A methionine near the C-terminus of the target, a virulence protein from Bacteroidales, marks one end of a largely hydrophobic, helical site. The starting design, an 80-residue minibinder, lays its first two helices across this surface.

Target sequence: MKLQIMLFNKNIIMEKGKLQIRIDSANNHIVECYLKNGSIWMDRHELCELFGCYMRDIDRCIEDIFTKKLLHVEDTCKYHIVAGGRRVSYDITAVNLTVIITMAFRLETTESQTLRLWFVEQVAKMRSFDILFPDIGENFRFN

Starting design: KTKREALKRLQSILEPMASQSTSDFSDDELAFILEFLEALIAALRMMADDDDGADEAARLLRKVRRIARRFRRRRRYRRR

Backbone model:
Amino acid sequence: MKLQIMLFNKNIIMEKGKLQIRIDSANNHIVECYLKNGSIWMDRHELCELFGCYMRDIDRCIEDIFTKKLLHVEDTCKYHIVAGGRRVSYDITAVNLTVIITMAFRLETTESQTLRLWFVEQVAKMRSFDILFPDIGENFRFN
Amino acid sequence: KTKREALKRLQSILEPMASQSTSDFSDDELAFILEFLEALIAALRMMADDDDGADEAARLLRKVRRIARRFRRRRRYRRR
């Protein structure tokens, strides 16, 4: 298990992509994004690390998105249907890039601010390798 | 505050995108753009209900929906 954890970065990128923020030696926030099959999948622990907030904040944000019907679980999540109630209920195990971007506009952390601006600029510069944040040689890539 | 900064940058980016040909994008680029636009629609609907920046969010929401329809139509054509 520990050895498997030490190898997780390569296996995770190959199976579900990767999105993270790191801080370079010049104290600049650098976004790393690697897509797998056109998307990224993240669980709640990974979202806590990405957005720099507690699990309760992640859970509240996700609940708010789907309670307000801003997105549909069936289109954007990995989930199990929870039987036994009068209404369909979902046990969400992972969310895709669409949910992640939506959360970036909902959450109020420094990481959310970095991601919001980075996402907007990636759309604007799909024909370019320029980025808004300080240069570290890493660019958004499509696979 | 920080959301307004993102909305301001978004407005400057959406203006040229509204007139850009959708045929210029690869399949991977179309997929990313559509995920981004759907997320923007969700986020702007949320912001349009809030106090801060609600009018700007509502205005942008209408523009983003128009752009998203163009890109959805293009992806359906390509994938078919």
């Amino acid at each position: 298990m520990k050895l498997q954890i030490m190898l997780f970065n390569k296996n995770i990128i190959m199976e579900k992509g990767k999105l993270q923020i790191r801080i370079d030696s010049a104290n600049n926030h650098i976004v790393e994004c690697y897509l797998k099959n056109g998307s990224i999948w993240m669980d709640r622990h990974e979202l806590c690390e990405l957005f720099g907030c507690y699990m309760r904040d992640i859970d509240r944000c996700i609940e708010d998105i789907f309670t307000k019907k801003l997105l549909h679980v069936e289109d954007t999540c990995k989930y199990h249907i929870v039987a036994g109630g009068r209404r369909v209920s979902y046990d969400i195990t992972a969310v895709n890039l669409t949910v992640i971007i939506t959360m970036a506009f909902r959450l109020e952390t420094t990481e959310s601010q970095t991601l919001r601006l980075w996402f907007v600029e990636q759309v604007a510069k799909m024909r370019s390798f320029d980025i808004l944040f300080p240069d570290i040689g890493e660019n958004f890539r499509f696979n | 505050k920080t959301k307004r900064e993102a909305l301001k940058r978004l407005q400057s980016i959406l203006e040229p995108m509204a007139s850009q040909s959708t045929s210029d994008f690869s399949d991977d680029e179309l997929a990313f753009i559509l995920e981004f636009l759907e997320a923007l629609i969700a986020a702007l609907r949320m912001m349009a209900d809030d106090d801060d920046g609600a009018d700007e969010a509502a205005r942008l929401l209408r523009k983003v929906r128009r752009i998203a329809r163009r890109f959805r139509r293009r992806r359906r054509y390509r994938r078919r």

Every structure, gain, loss and tie described here is a computational estimate rather than a measurement. Each step makes substitutions in the current lead, which is initially the starting design.

## Step 1: A31→L

The binder's A31, in helix 2, has no steady contact with the target. The A31→L variant is predicted to be a worse binder than the current lead and is dropped. The leucine reaches the target's G38, but that added contact does not explain the loss.

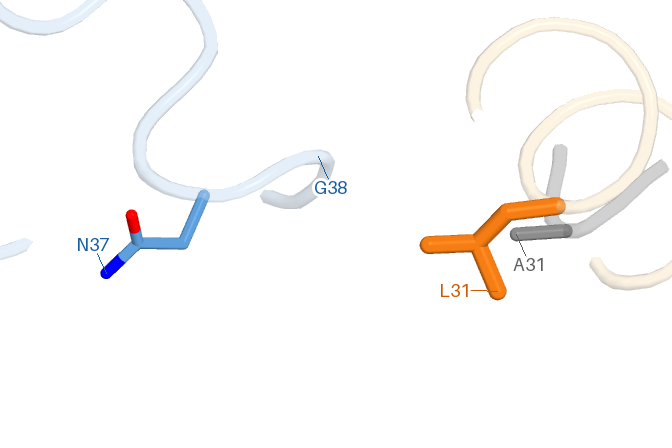
A31→L near target N37 and G38, with the old side chain gray, the new one orange and target residues blue. In every panel, a dashed line is a polar contact in that particular model; some don't hold up in repeat predictions, and the text doesn't count them.

## Step 2: K3→D

K3, in binder helix 1, forms a salt bridge with the target's E108. In the modelled complex, K3→D is roughly affinity-neutral, so the lead stands. The aspartate rests against target Q113, the bridge is gone, and binder T2 loses its contacts with Q113 and R116. Tolerance of a charge reversal suggests that the bridge contributes little here.

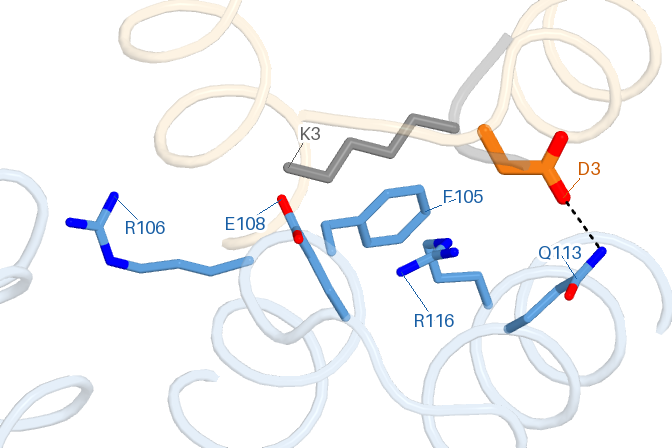
K3→D with target F105, R106, E108, Q113 and R116.

## Step 3: E5→P

E5, also in binder helix 1, makes no lasting target contact. E5→P makes for a far worse predicted binder and is discarded. The variant cannot be placed reliably on the target, so its contacts are unknown. Proline lacks a backbone NH and may distort the start of the helix.

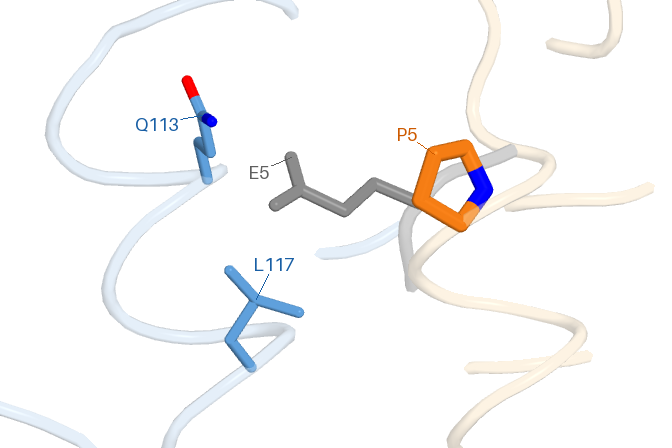
E5→P laid onto the earlier design's pose, near target Q113 and L117.

## Step 4: R45→Q

R45, in binder helix 2, lies against the target's L70 and hydrogen-bonds to the backbone of K69. Swapped in, R45→Q boosts predicted binding, and the variant becomes the current lead. Glutamine keeps the L70 contact without the hydrogen bond. Binder M46 gains target I65, while binder L10 slips away from V120. A shorter, neutral side chain may sit more comfortably near the target's positively charged K68 and K69.

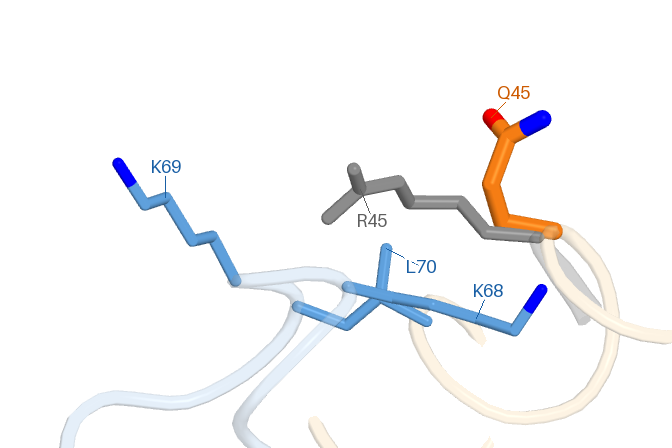
R45→Q beside target K68, K69 and L70.

## Step 5: M46→F

The binder's M46, in helix 2, nestles among target I65, L70 and R106. The binder bearing M46→F is expected to engage the target far less tightly than the current lead, which stays. Phenylalanine keeps those neighbours and adds D64 and K68, but binder F32 loses target V123 and binder E35 loses L97. The rigid ring may shift the helix where flexible methionine can adapt.

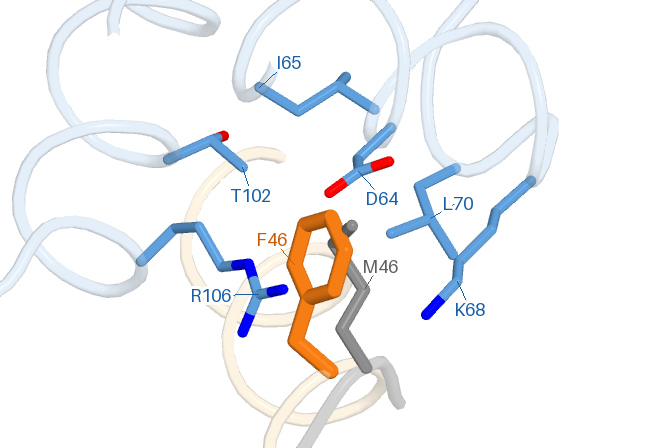
M46→F among target D64, I65, K68, L70, T102 and R106.

## Step 6: P16→I

P16, in binder helix 1, has no consistent partner on the target. The P16→I variant is computed to be a worse binder and is set aside. Isoleucine only grazes target R127, and binder F32 loses V123. The proline may shape its helix in a way that helps seat nearby residues.

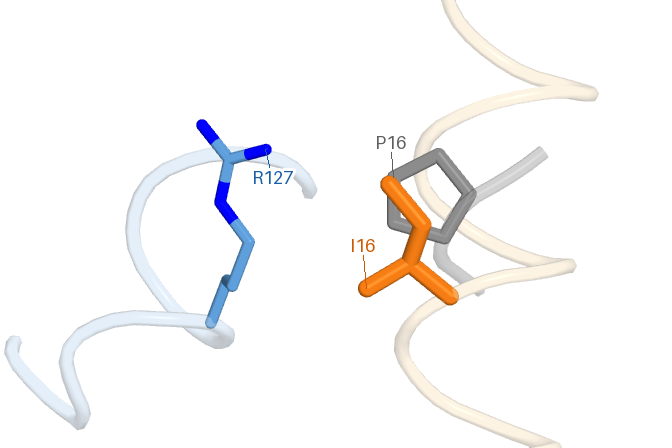
P16→I near target R127.

## Step 7: L10→I and E35→L

The binder's L10, in helix 1, just brushes target V120, while E35, in helix 2, lies against L97 and T98. Together, L10→I and E35→L are about affinity-neutral in the prediction, and neither is kept. I10 meets target F105, L35 keeps both of the glutamate's partners, and binder R9 gains L117. Both substitutions may be harmless, or their effects may cancel.

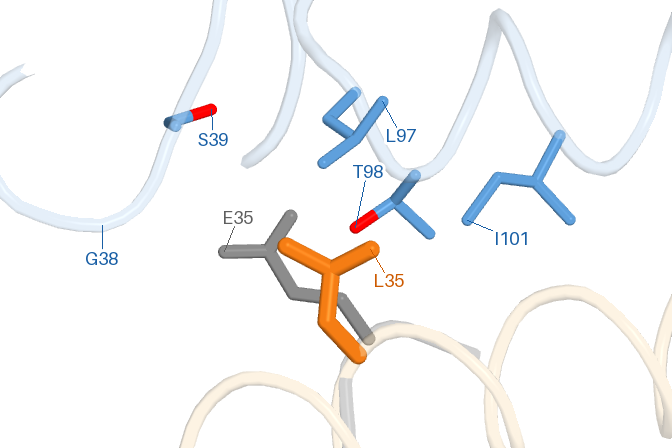
E35→L with target G38, S39, L97, T98 and I101.

## Step 8: P16→L and M46→F

In the current lead, P16 has no steady contact and M46 touches target I65, L70 and R106. P16→L with M46→F makes for a far worse modelled binder, so the lead is unchanged. L16 reaches target F129 and F133, and F46 again adds D64 and K68. Further contacts appear, including a salt bridge from binder D50 to target R106. M46→F alone is similarly costly in step 5, so it could account for this result, and the leucine's own effect is unclear.

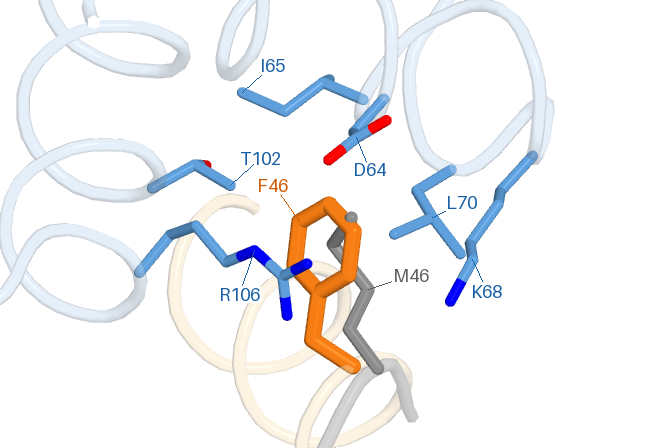
M46→F with target D64, I65, K68, L70, T102 and R106.

## Step 9: F36→Y

F36, in binder helix 2, sits among the target's I101, F119, V120 and V123. F36→Y severely impairs predicted binding and is not kept. No trustworthy arrangement of the complex emerges. Tyrosine adds only a hydroxyl, but this hydrophobic pocket probably offers it neither room nor a hydrogen-bond partner.

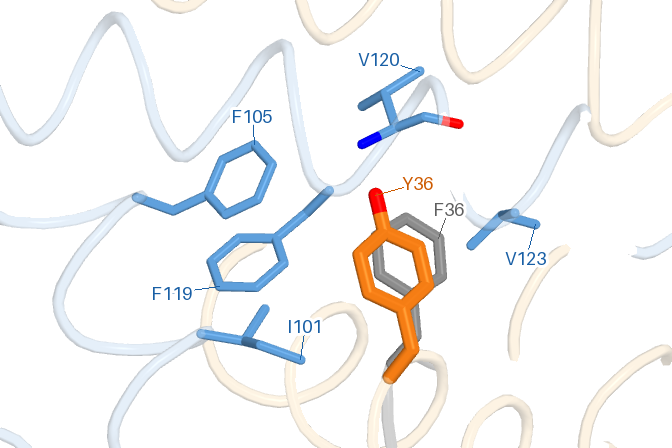
F36→Y with target I101, F105, F119, V120 and V123.

## Step 10: I33→K

I33, in binder helix 2, leans on the target's M126. The binder bearing I33→K is predicted to engage less tightly, and the current lead remains. Lysine still touches M126 and hydrogen-bonds to its backbone, but binder F32 loses target V123 and binder A39 loses T102. The new bond probably does not repay placing a charge against a hydrophobic side chain.

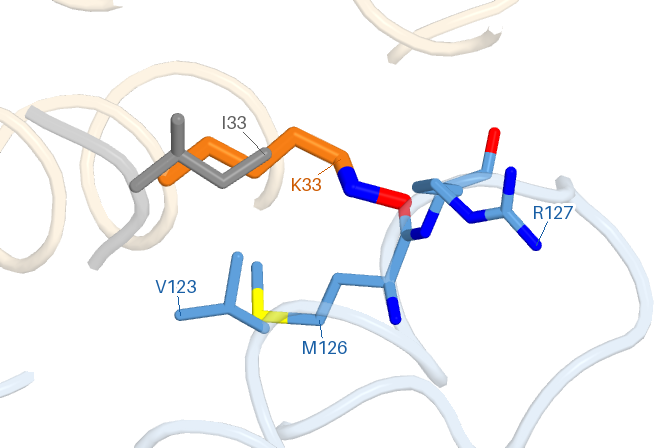
I33→K beside target V123, M126 and R127.

## Step 11: I13→V

The binder's I13, in helix 1, covers target V120, V123 and A124. The I13→V variant is expected to be about as good a binder as the current lead and does not replace it. Valine retains the same partners, so isoleucine's extra carbon seems dispensable.

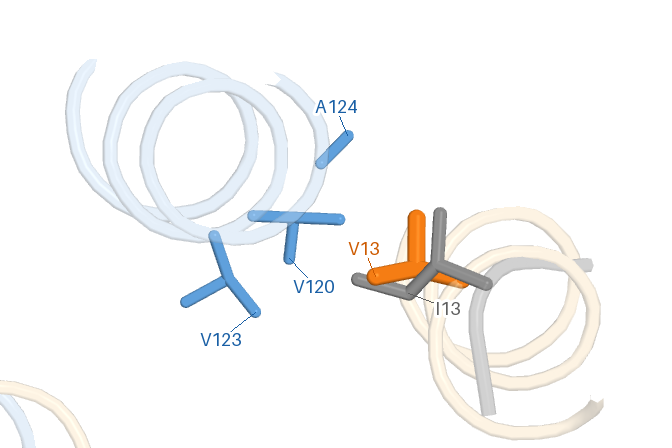
I13→V against target V120, V123 and A124.

## Step 12: A6→K and I33→F

A6, in binder helix 1, contacts target R116, and I33, in helix 2, contacts M126. The combination of A6→K and I33→F is computed to reduce affinity sharply and is dropped. How this variant sits on the target is uncertain. Lysine might crowd or repel R116, and phenylalanine might be too bulky beside M126, but the two effects cannot be separated.

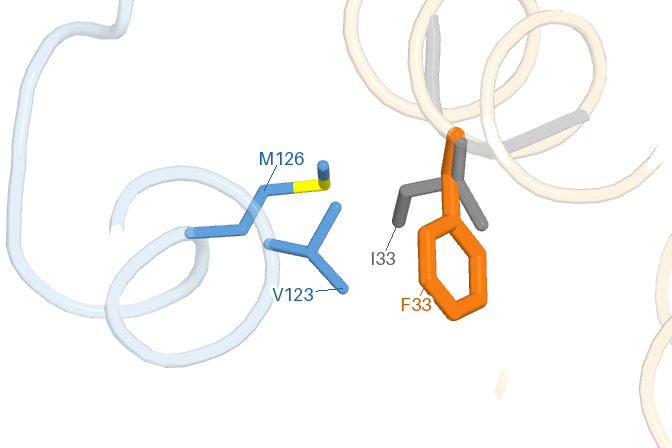
I33→F near target V123 and M126.

## Step 13: A39→G

A39, in binder helix 2, faces the target's T98, I101 and T102. A39→G makes for a far better predicted binder, which becomes the current lead. The glycine backbone hydrogen-bonds to T102. In helix 1, binder K3 and L7 gain target F105, while I13 loses V120. Glycine usually destabilizes a helix, but removing the methyl group here probably lets the backbone settle closer to the target.

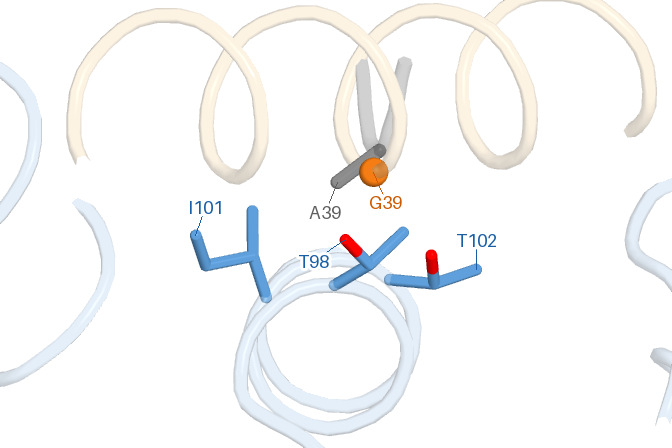
A39→G facing target T98, I101 and T102.

## Step 14: P16→M

The binder's P16 now lightly touches target F129. Swapped into the current lead, P16→M impairs modelled binding and is left out. Methionine reaches target R127, and binder I13 and E35 gain V120 and S39, respectively. However, binder K3 and L7 lose F105, and K3 also loses R106. As in step 6, replacing the proline may change how helix 1 sits.

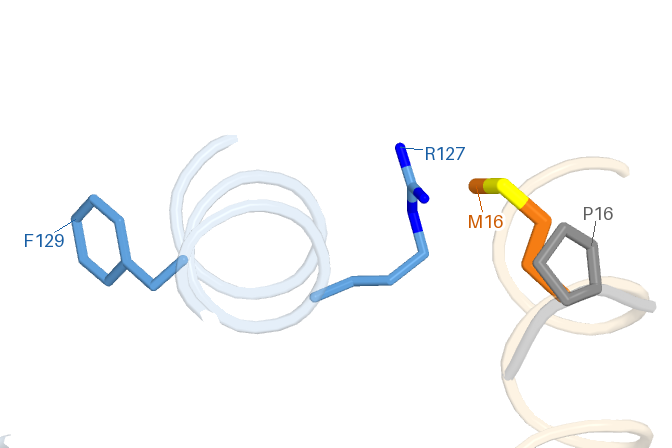
P16→M near target R127 and F129.

## Step 15: A31→L

In the current lead, the binder's A31 touches target G38. The binder bearing A31→L is predicted to engage about as tightly as the lead, so alanine stays. Leucine keeps the G38 contact, binder E5 gains a hydrogen bond to target Q113, and binder E35 loses its bonds to T98. The contrast with step 1 suggests that this substitution's cost depends on the rest of the design.

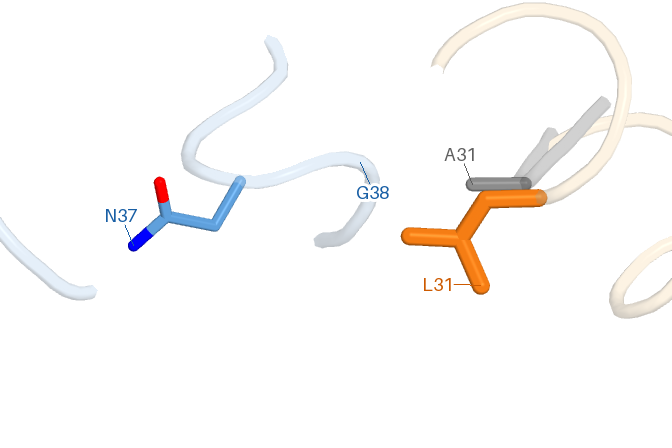
A31→L beside target N37 and G38.

## Step 16: E35→Q and R79→Q

The binder's E35 hydrogen-bonds to target S39 and T98 and to the backbone of L97 and T98, and also rests on L97. R79, in helix 3, has no steady target contact. The variant with E35→Q and R79→Q is a better predicted binder and becomes the current lead. Q35 bonds to S39 and the G38 backbone while lying against L97 and T98, and Q79 remains off the interface. A neutral amide can both donate and accept hydrogen bonds and is easier to bury than a carboxylate. That may explain the gain, though neither substitution is tested alone.

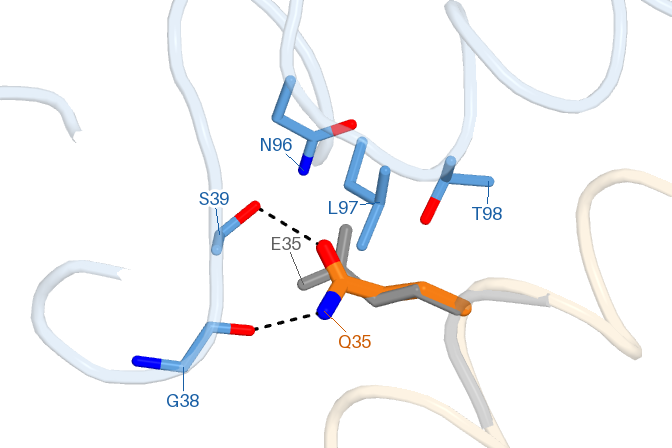
E35→Q among target G38, S39, N96, L97 and T98.

## Step 17: R9→D

R9, in binder helix 1, lies across target V120 and forms a salt bridge with E121. In the modelled complex, R9→D is affinity-reducing, and arginine is retained. Aspartate finds no steady partner. Binder I13 regains target V120, but binder T2 and A6 lose contacts with R116, and E5 loses L117. The short acidic side chain probably cannot cover V120 and may be repelled by E121.

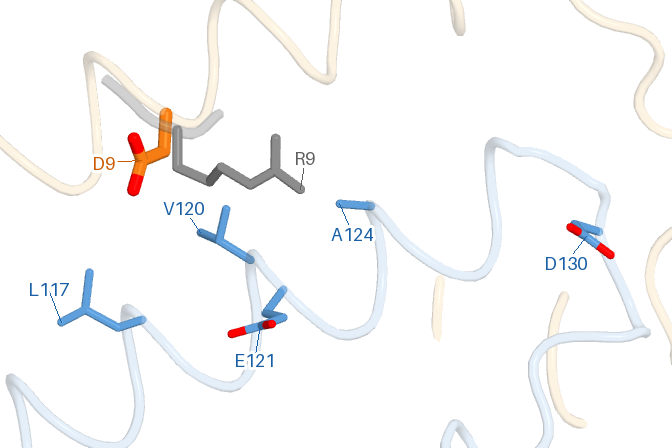
R9→D near target L117, V120, E121, A124 and D130.

## Step 18: D24→E and F25→V

In the loop between binder helices 1 and 2, the D24 backbone hydrogen-bonds to target R127, and F25 contacts M126, R127 and F129. D24→E with F25→V makes for a worse predicted binder, and the current lead holds. Neither new residue keeps a steady contact, and binder L7 loses target F105. Losing the aromatic ring is a plausible cause, but the pairing prevents assigning it.

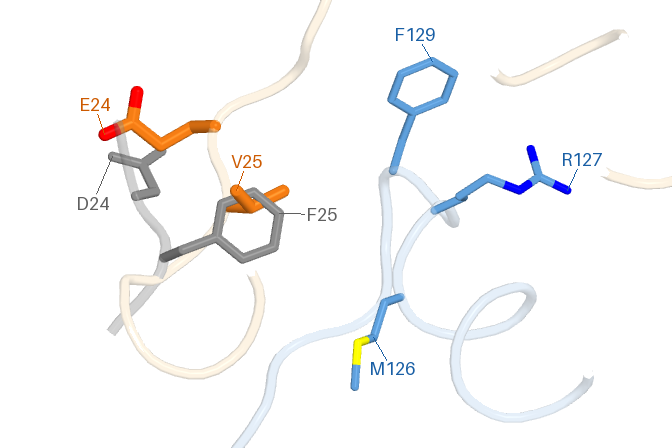
F25→V and D24→E near target M126, R127 and F129.

## What the target wants

The best design overall carries R45→Q, A39→G, E35→Q and R79→Q. It is predicted to bind far better than the starting design, with a confidently modelled interface.

Final design: KTKREALKRLQSILEPMASQSTSDFSDDELAFILQFLEGLIAALQMMADDDDGADEAARLLRKVRRIARRFRRRRRYRQR

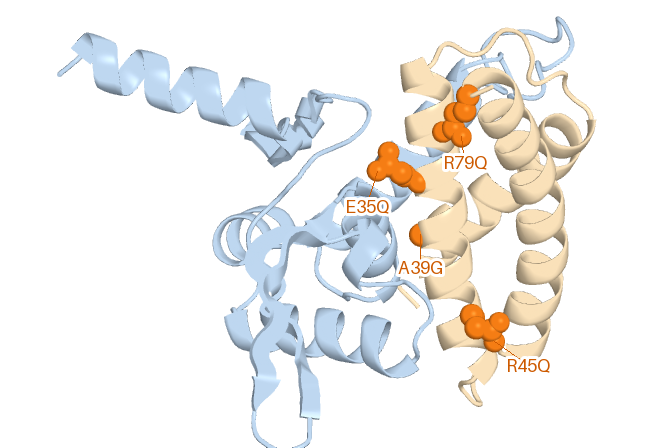
The whole final complex, with the target pale blue, the binder pale orange and side chains that differ from the start shown as orange spheres.

The predictions favor a hydrophobic core along binder helix 2. Position 36 suits phenylalanine, in the pocket formed by target I101, F119, V120 and V123. Binder F32 and I33, with F25 from the loop, surround target M126. The clearest gain comes from glycine at binder position 39, facing target T102.

Further along helix 2, the predictions favor flexible methionine at 46 and neutral glutamine at 45, both beside target L70. Glutamine also appears to suit position 35, though that evidence comes from a paired substitution. In helix 1, they favor arginine at 9 for target E121, isoleucine or valine at 13, and proline at 16.

The substitutions to avoid, by the same estimates, are tyrosine at 36, phenylalanine at 46, lysine at 33, aspartate at 9 and proline at 5, along with the pairs A6→K with I33→F and D24→E with F25→V. Larger side chains that add contacts repeatedly fail to improve predicted binding, and the target seems to reward a close fit instead.